Student: The target is a bacterial helix-turn-helix regulatory protein of the LysR family, from Pseudomonadota, possibly just one domain of it.

Its sequence is: MADSADIRFLLVIQDSGSLTAASRKLGLSPSAVTQRLQQLEKKLATRLVDRTARTLRFTEEGQLLCRRGADLIQQFDALFEHVRHRRGRLTHVLA

The starting nanobody is: QVQLQESGGGLVQPGGSLRLSCAASGTGFDLFYMGWYRQAPGKERELVASIIGSSNTKYAESVEGRFTISRDNVKNTLYLQMNSLKPEDTAMYYCRDYTTGSWGQGTQVTVSS

A model of the two together, with the target as the first chain:
Amino acid sequence: MADSADIRFLLVIQDSGSLTAASRKLGLSPSAVTQRLQQLEKKLATRLVDRTARTLRFTEEGQLLCRRGADLIQQFDALFEHVRHRRGRLTHVLA
Amino acid sequence: QVQLQESGGGLVQPGGSLRLSCAASGTGFDLFYMGWYRQAPGKERELVASIIGSSNTKYAESVEGRFTISRDNVKNTLYLQMNSLKPEDTAMYYCRDYTTGSWGQGTQVTVSS
């Protein structure tokens, strides 16, 4: 089952512009990055990165996942920010 | 530990522009997932804009089309370009690093005729 860590991984690849640059940012070998990307594509039964391109290129499905996934991550954090804001006021009072 | 320092706030007339900067320093830091928040007196802190990765941005409805979030990885600096400023944009503005959960101390923006 894909999760938010998979979305974050894909966004790091997109931000880095190459699998080699992404491997340095992720602290993984280039082969480990490739393997993790292949596992994600298998989980989703779809290609996310065009392997025939000379430069790193996302498929339409890959681009959609990055856009919608980033929005979901940002919305998810906004929800927890609201909860933490309320807790922050309580923590100061209770402490 | 990450240190975040905002700057660029000030007093500006309605319709004016300001660019806020958030300089990041410390170990274990990158600008991968960052945001700008604001808090007006008596109100809750609210998200203004966020950026994750290279091009994934989100804006509060009240600022969309007027504000632009960006980053410069060479300078380790996050920016907020604020155009067409309105009195309701008056607030203390904070930057946040979502990776570490860190906040800056804030920079005041006052929009007044």

Where does it sit?

Tutor: On a helical surface formed mainly by target residues Arg8 to Ser16 and Cys66 to His85. Numbering is sequential along each chain, without an antibody scheme. The complexes are predicted and every effect on binding is judged from them, so nothing here is measured.

Student: What does K58Y in CDR2 do?

Tutor: Predicted binding stays about level. The binder's Lys58 forms a salt bridge with target Asp71 and rests against Gln74. Tyrosine gives up the bridge and lies along Gln74, Gln75 and Ala78, so the extra packing may simply offset the lost charge pair. The starting design remains the running best.

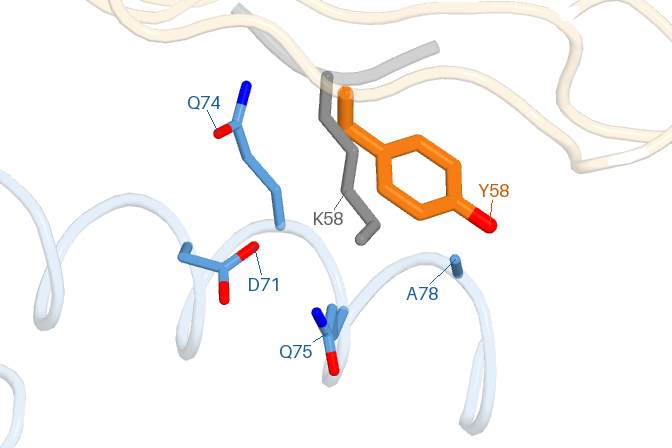
K58Y near target Asp71, Gln74, Gln75 and Ala78, with the old side chain gray, the new one orange and the target's residues blue. Only one of the repeated predictions is pictured each time, with dashes for its possible hydrogen bonds; the text counts only contacts that most of the models share.

Student: And I51P, in the same loop?

Tutor: A large predicted loss. The binder's Ile51 only grazes target Gln74, yet with proline the complex cannot be placed reliably. Proline restricts the backbone and removes a hydrogen-bond donor, which may distort CDR2.

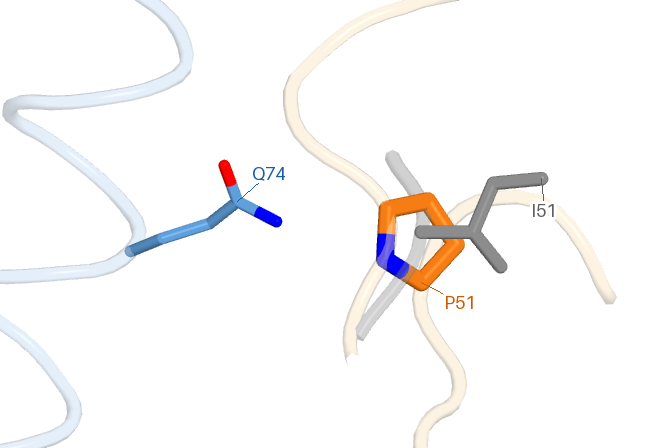
I51P laid onto the earlier design's pose, near target Gln74.

Student: How about G53Q?

Tutor: That is a predicted loss. The binder's Gly53 just brushes target Asp15, and glutamine leaves the pose uncertain. There may be too little room for a long side chain.

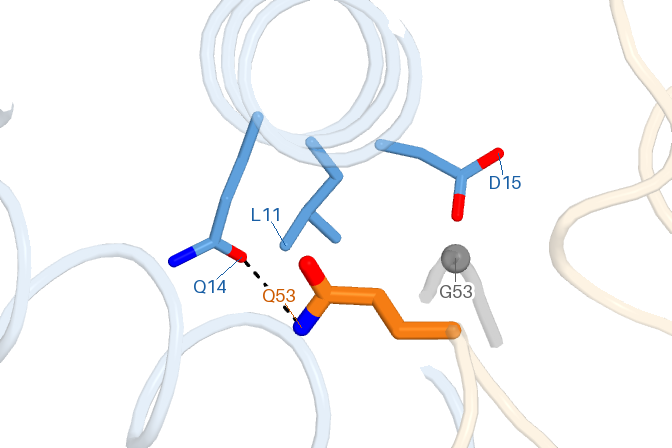
G53Q with target Leu11, Gln14 and Asp15.

Student: What happens with S50Y in CDR2?

Tutor: The prediction hardly moves. The binder's Ser50 hydrogen-bonds to target Gln74, whereas tyrosine packs against Gln74 and bonds to Asp71. New polar contacts appear elsewhere, but binder Ile52 leaves target Leu11 and Ile73. It looks like an even trade, and serine stays.

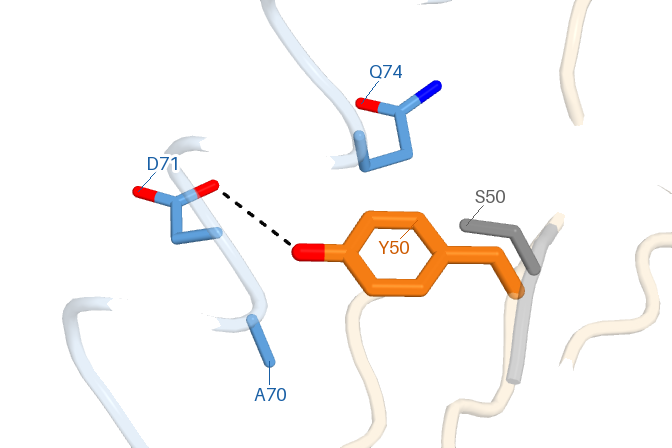
S50Y with target Ala70, Asp71 and Gln74.

Student: What about G53R?

Tutor: It comes out as a predicted loss. Arginine could in principle pair with target Asp15, beside the original glycine, but no dependable pose emerges. As with glutamine, size may be the obstacle.

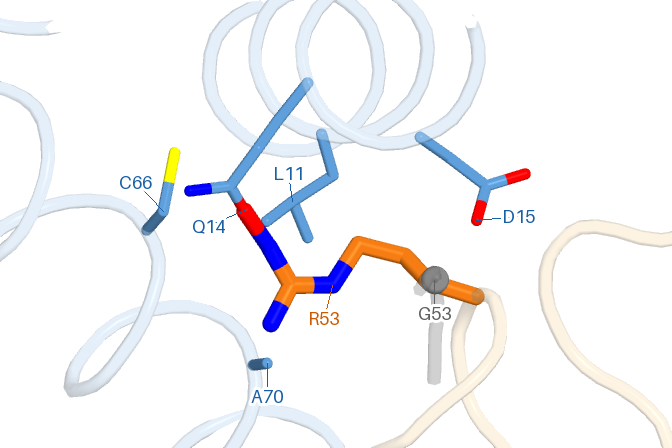
G53R with target Leu11, Gln14, Asp15, Cys66 and Ala70.

Student: How does F32N in CDR1 fare?

Tutor: The predicted loss is large. The binder's Phe32 covers target Leu11 and Val12, and with asparagine there is no trustworthy pose. A small polar amide is probably a poor cover for that hydrophobic patch.

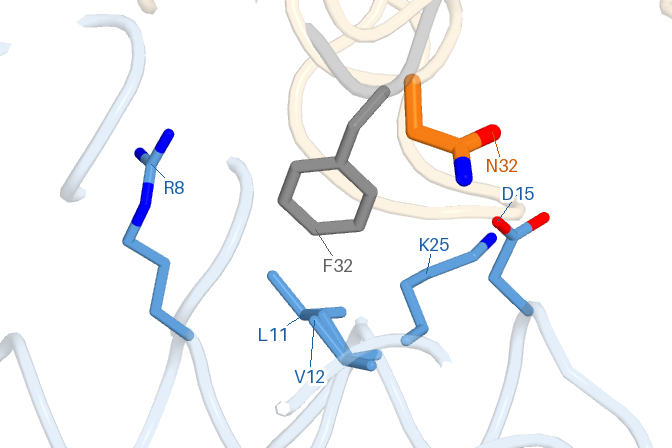
F32N laid onto the earlier design's pose, near target Arg8, Leu11, Val12, Asp15 and Lys25.

Student: And I51E?

Tutor: A large predicted loss, with no settled pose. Isoleucine's faint touch on target Gln74 cannot explain that. Since both proline and glutamate do badly, I infer that Ile51 supports the nanobody's own fold, perhaps as a buried hydrophobic side chain.

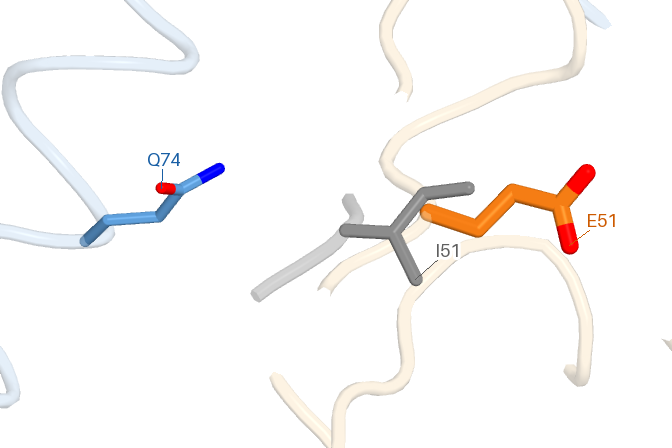
I51E near target Gln74.

Student: What does G53A give?

Tutor: Essentially no predicted change. Alanine's methyl group rests on target Asp15, which glycine hardly reaches, and binder Asn56 adds a backbone hydrogen bond with target Gln74. A small side chain seems to fit without helping, so the starting design is still the running best.

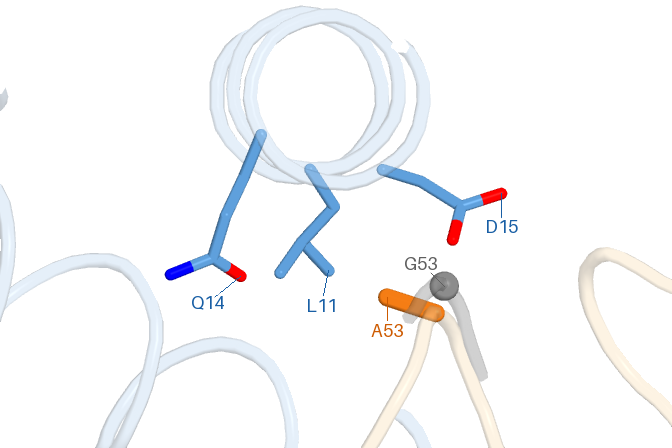
G53A with target Leu11, Gln14 and Asp15.

Student: How about D30Y in CDR1?

Tutor: A large predicted gain. The binder's Asp30 has no consistent contact with the target. Tyrosine lies against target Val12, Asp15 and Lys25 and hydrogen-bonds to Asp15. Its ring likely extends the hydrophobic cover beside Phe32, and removing a negative charge near Asp15 may help too. This variant becomes the running best.

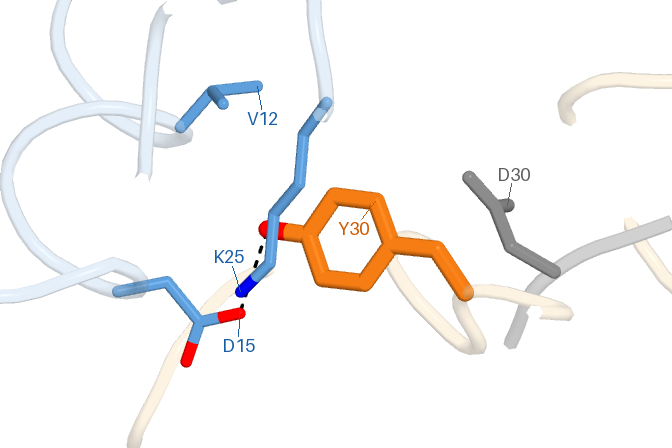
D30Y with target Val12, Asp15 and Lys25.

Student: With Tyr30 in place, what does S50T do?

Tutor: It is neutral in the predictions. Threonine keeps a hydroxyl and makes serine's hydrogen bond to target Gln74. The added methyl brings no evident benefit, so Ser50 stays.

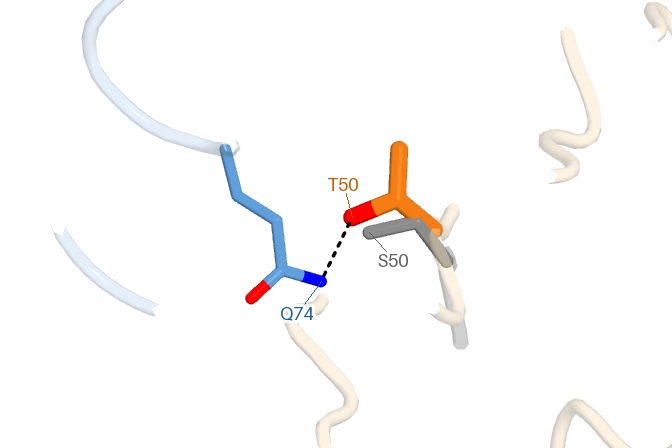
S50T near target Gln74.

Student: And S50Y on this running best?

Tutor: Here it brings a large predicted loss. Tyrosine again swaps the hydrogen bond with target Gln74 for one with Asp71. Despite some new contacts, binder Tyr30 comes off target Val12, and binder Ile52 off Ile73 and Gln74. The bulky ring may disturb the fit that Tyr30 depends on, so a change tolerated in one design can be costly in another.

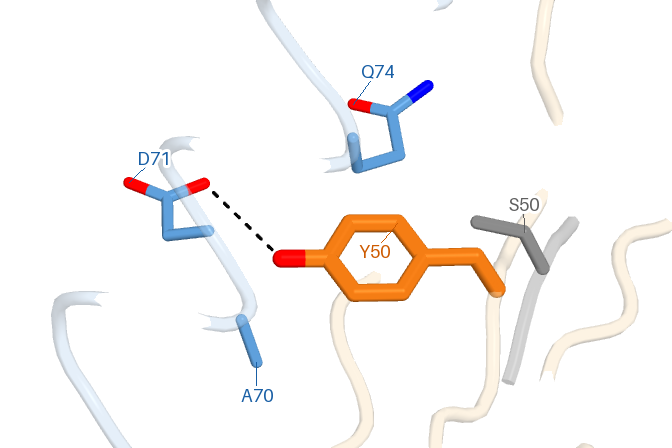
S50Y with target Ala70, Asp71 and Gln74.

Student: What about Y98R in CDR3?

Tutor: That yields a predicted gain. The binder's Tyr98 leans on target Asp77, while arginine forms a salt bridge with Glu81, already the partner of binder Arg96. Positive charge seems to suit this acidic stretch better than a ring does. The running best now carries D30Y+Y98R.

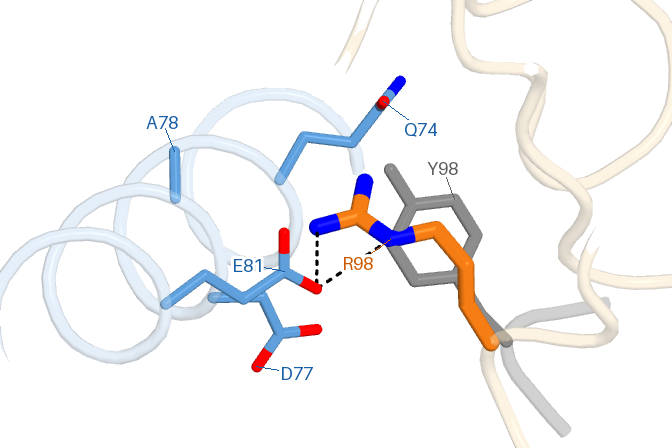
Y98R with target Gln74, Asp77, Ala78 and Glu81.

Student: How does G53L turn out?

Tutor: As a large predicted loss. Leucine reaches target Leu11, Val12 and Asp15, far more than glycine does, but binder Tyr30 loses its packing on Asp15 and binder Ile52 its packing on Leu11. It probably crowds its neighbors, which fits the pattern at this position: alanine is tolerated and the larger side chains are not.

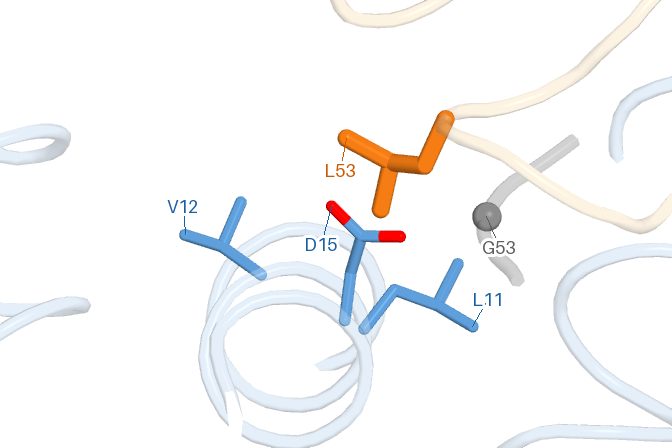
G53L with target Leu11, Val12 and Asp15.

Student: And Y33L in CDR1?

Tutor: The models show a large loss. The binder's Tyr33 lies across target Ile73, Gln74 and Asp77, with a hydrogen bond to Asp77. Leucine only skims Arg8 and Asp77, and the nanobody shifts. Binder Arg98 picks up a salt bridge with Asp77, but that apparently cannot replace the broad ring and its hydroxyl.

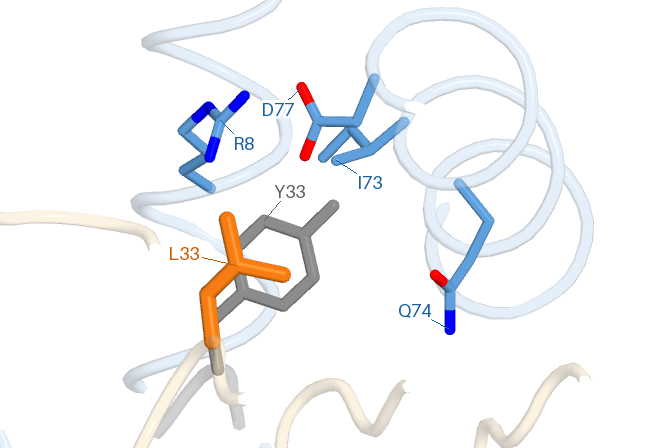
Y33L with target Arg8, Ile73, Gln74 and Asp77.

Student: What comes of N56Y in CDR2?

Tutor: A predicted gain. The binder's Asn56 touches target Ala70 and has a backbone hydrogen bond with Gln74. Tyrosine keeps both, spreads onto Leu11, Gln14, Cys66 and Arg67, and hydrogen-bonds to Gln14. Bridging the two helical stretches seems to outweigh a lost hydrogen bond between binder Glu44 and target His85. The change joins the running best.

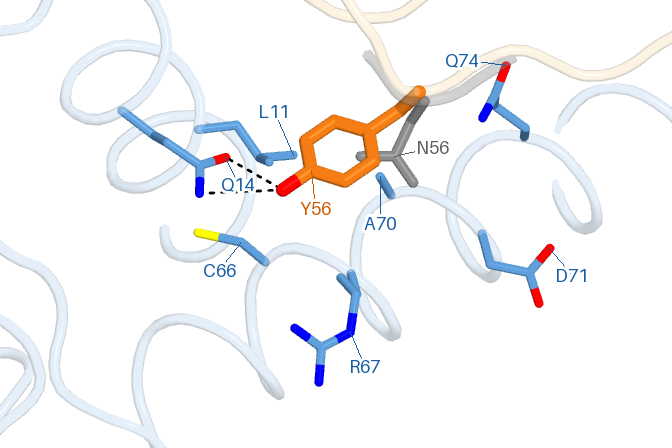
N56Y with target Leu11, Gln14, Cys66, Arg67, Ala70, Asp71 and Gln74.

Student: What about F29S in CDR1?

Tutor: It makes little difference to predicted binding. Neither phenylalanine nor serine keeps in contact with the target, which may be why so different a side chain is tolerated. Phe29 stays.

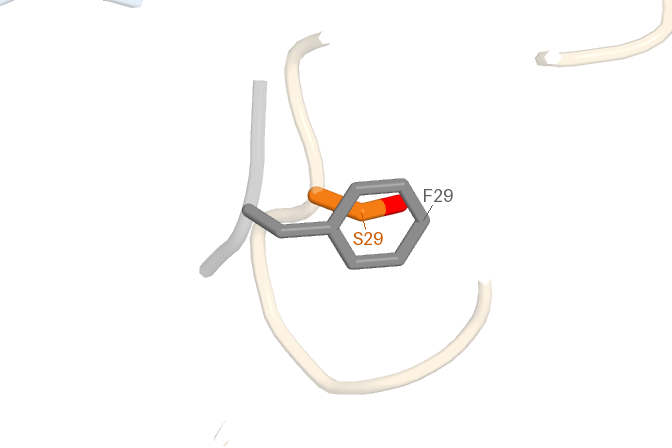
F29S, with no target residue close enough to be drawn.

Student: And T57S in CDR2?

Tutor: The predicted result is a draw. The binder's Thr57 scarcely meets target Gln74, and serine has no lasting contact, so little seems to be at stake. Threonine is kept.

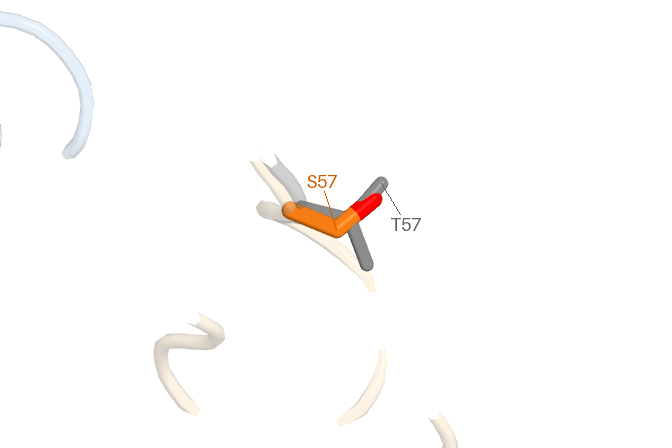
T57S, with no target residue close enough to be drawn.

Student: Which design is best overall?

Tutor: The one carrying D30Y+N56Y+Y98R, a large predicted gain over the start, with a confidently modelled interface.

Its sequence is: QVQLQESGGGLVQPGGSLRLSCAASGTGFYLFYMGWYRQAPGKERELVASIIGSSYTKYAESVEGRFTISRDNVKNTLYLQMNSLKPEDTAMYYCRDRTTGSWGQGTQVTVSS

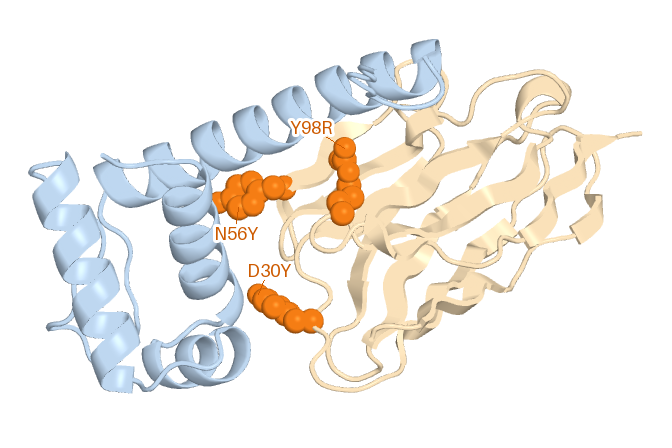
The whole final complex, with the target pale blue, the binder pale orange and the side chains that differ from the start as orange spheres.

Student: So what does this target want from a binder?

Tutor: The predictions favor aromatic side chains across its helices. The binder's Phe32 covers target Leu11 and Val12. Its tyrosines combine packing with a hydrogen bond: Tyr30 to target Asp15, Tyr33 to Asp77 and Tyr56 to Gln14. Binder Ile52 adds hydrophobic contact with target Ala70 and Ile73.

They also favor positive charges facing the target's acids, with binder Arg96 and Arg98 at Glu81. Binder Arg71 pairs with target Asp15 and binder Lys58 with Asp71, although Arg71 is never varied and tyrosine does about as well at 58.

In the binder, the models prefer a small hydroxyl side chain at 50 for target Gln74, glycine or alanine at 53, and isoleucine kept at 51. They argue against losing the rings at 32 and 33, and against bulk at 50 or 53 that gains contacts by displacing its neighbors.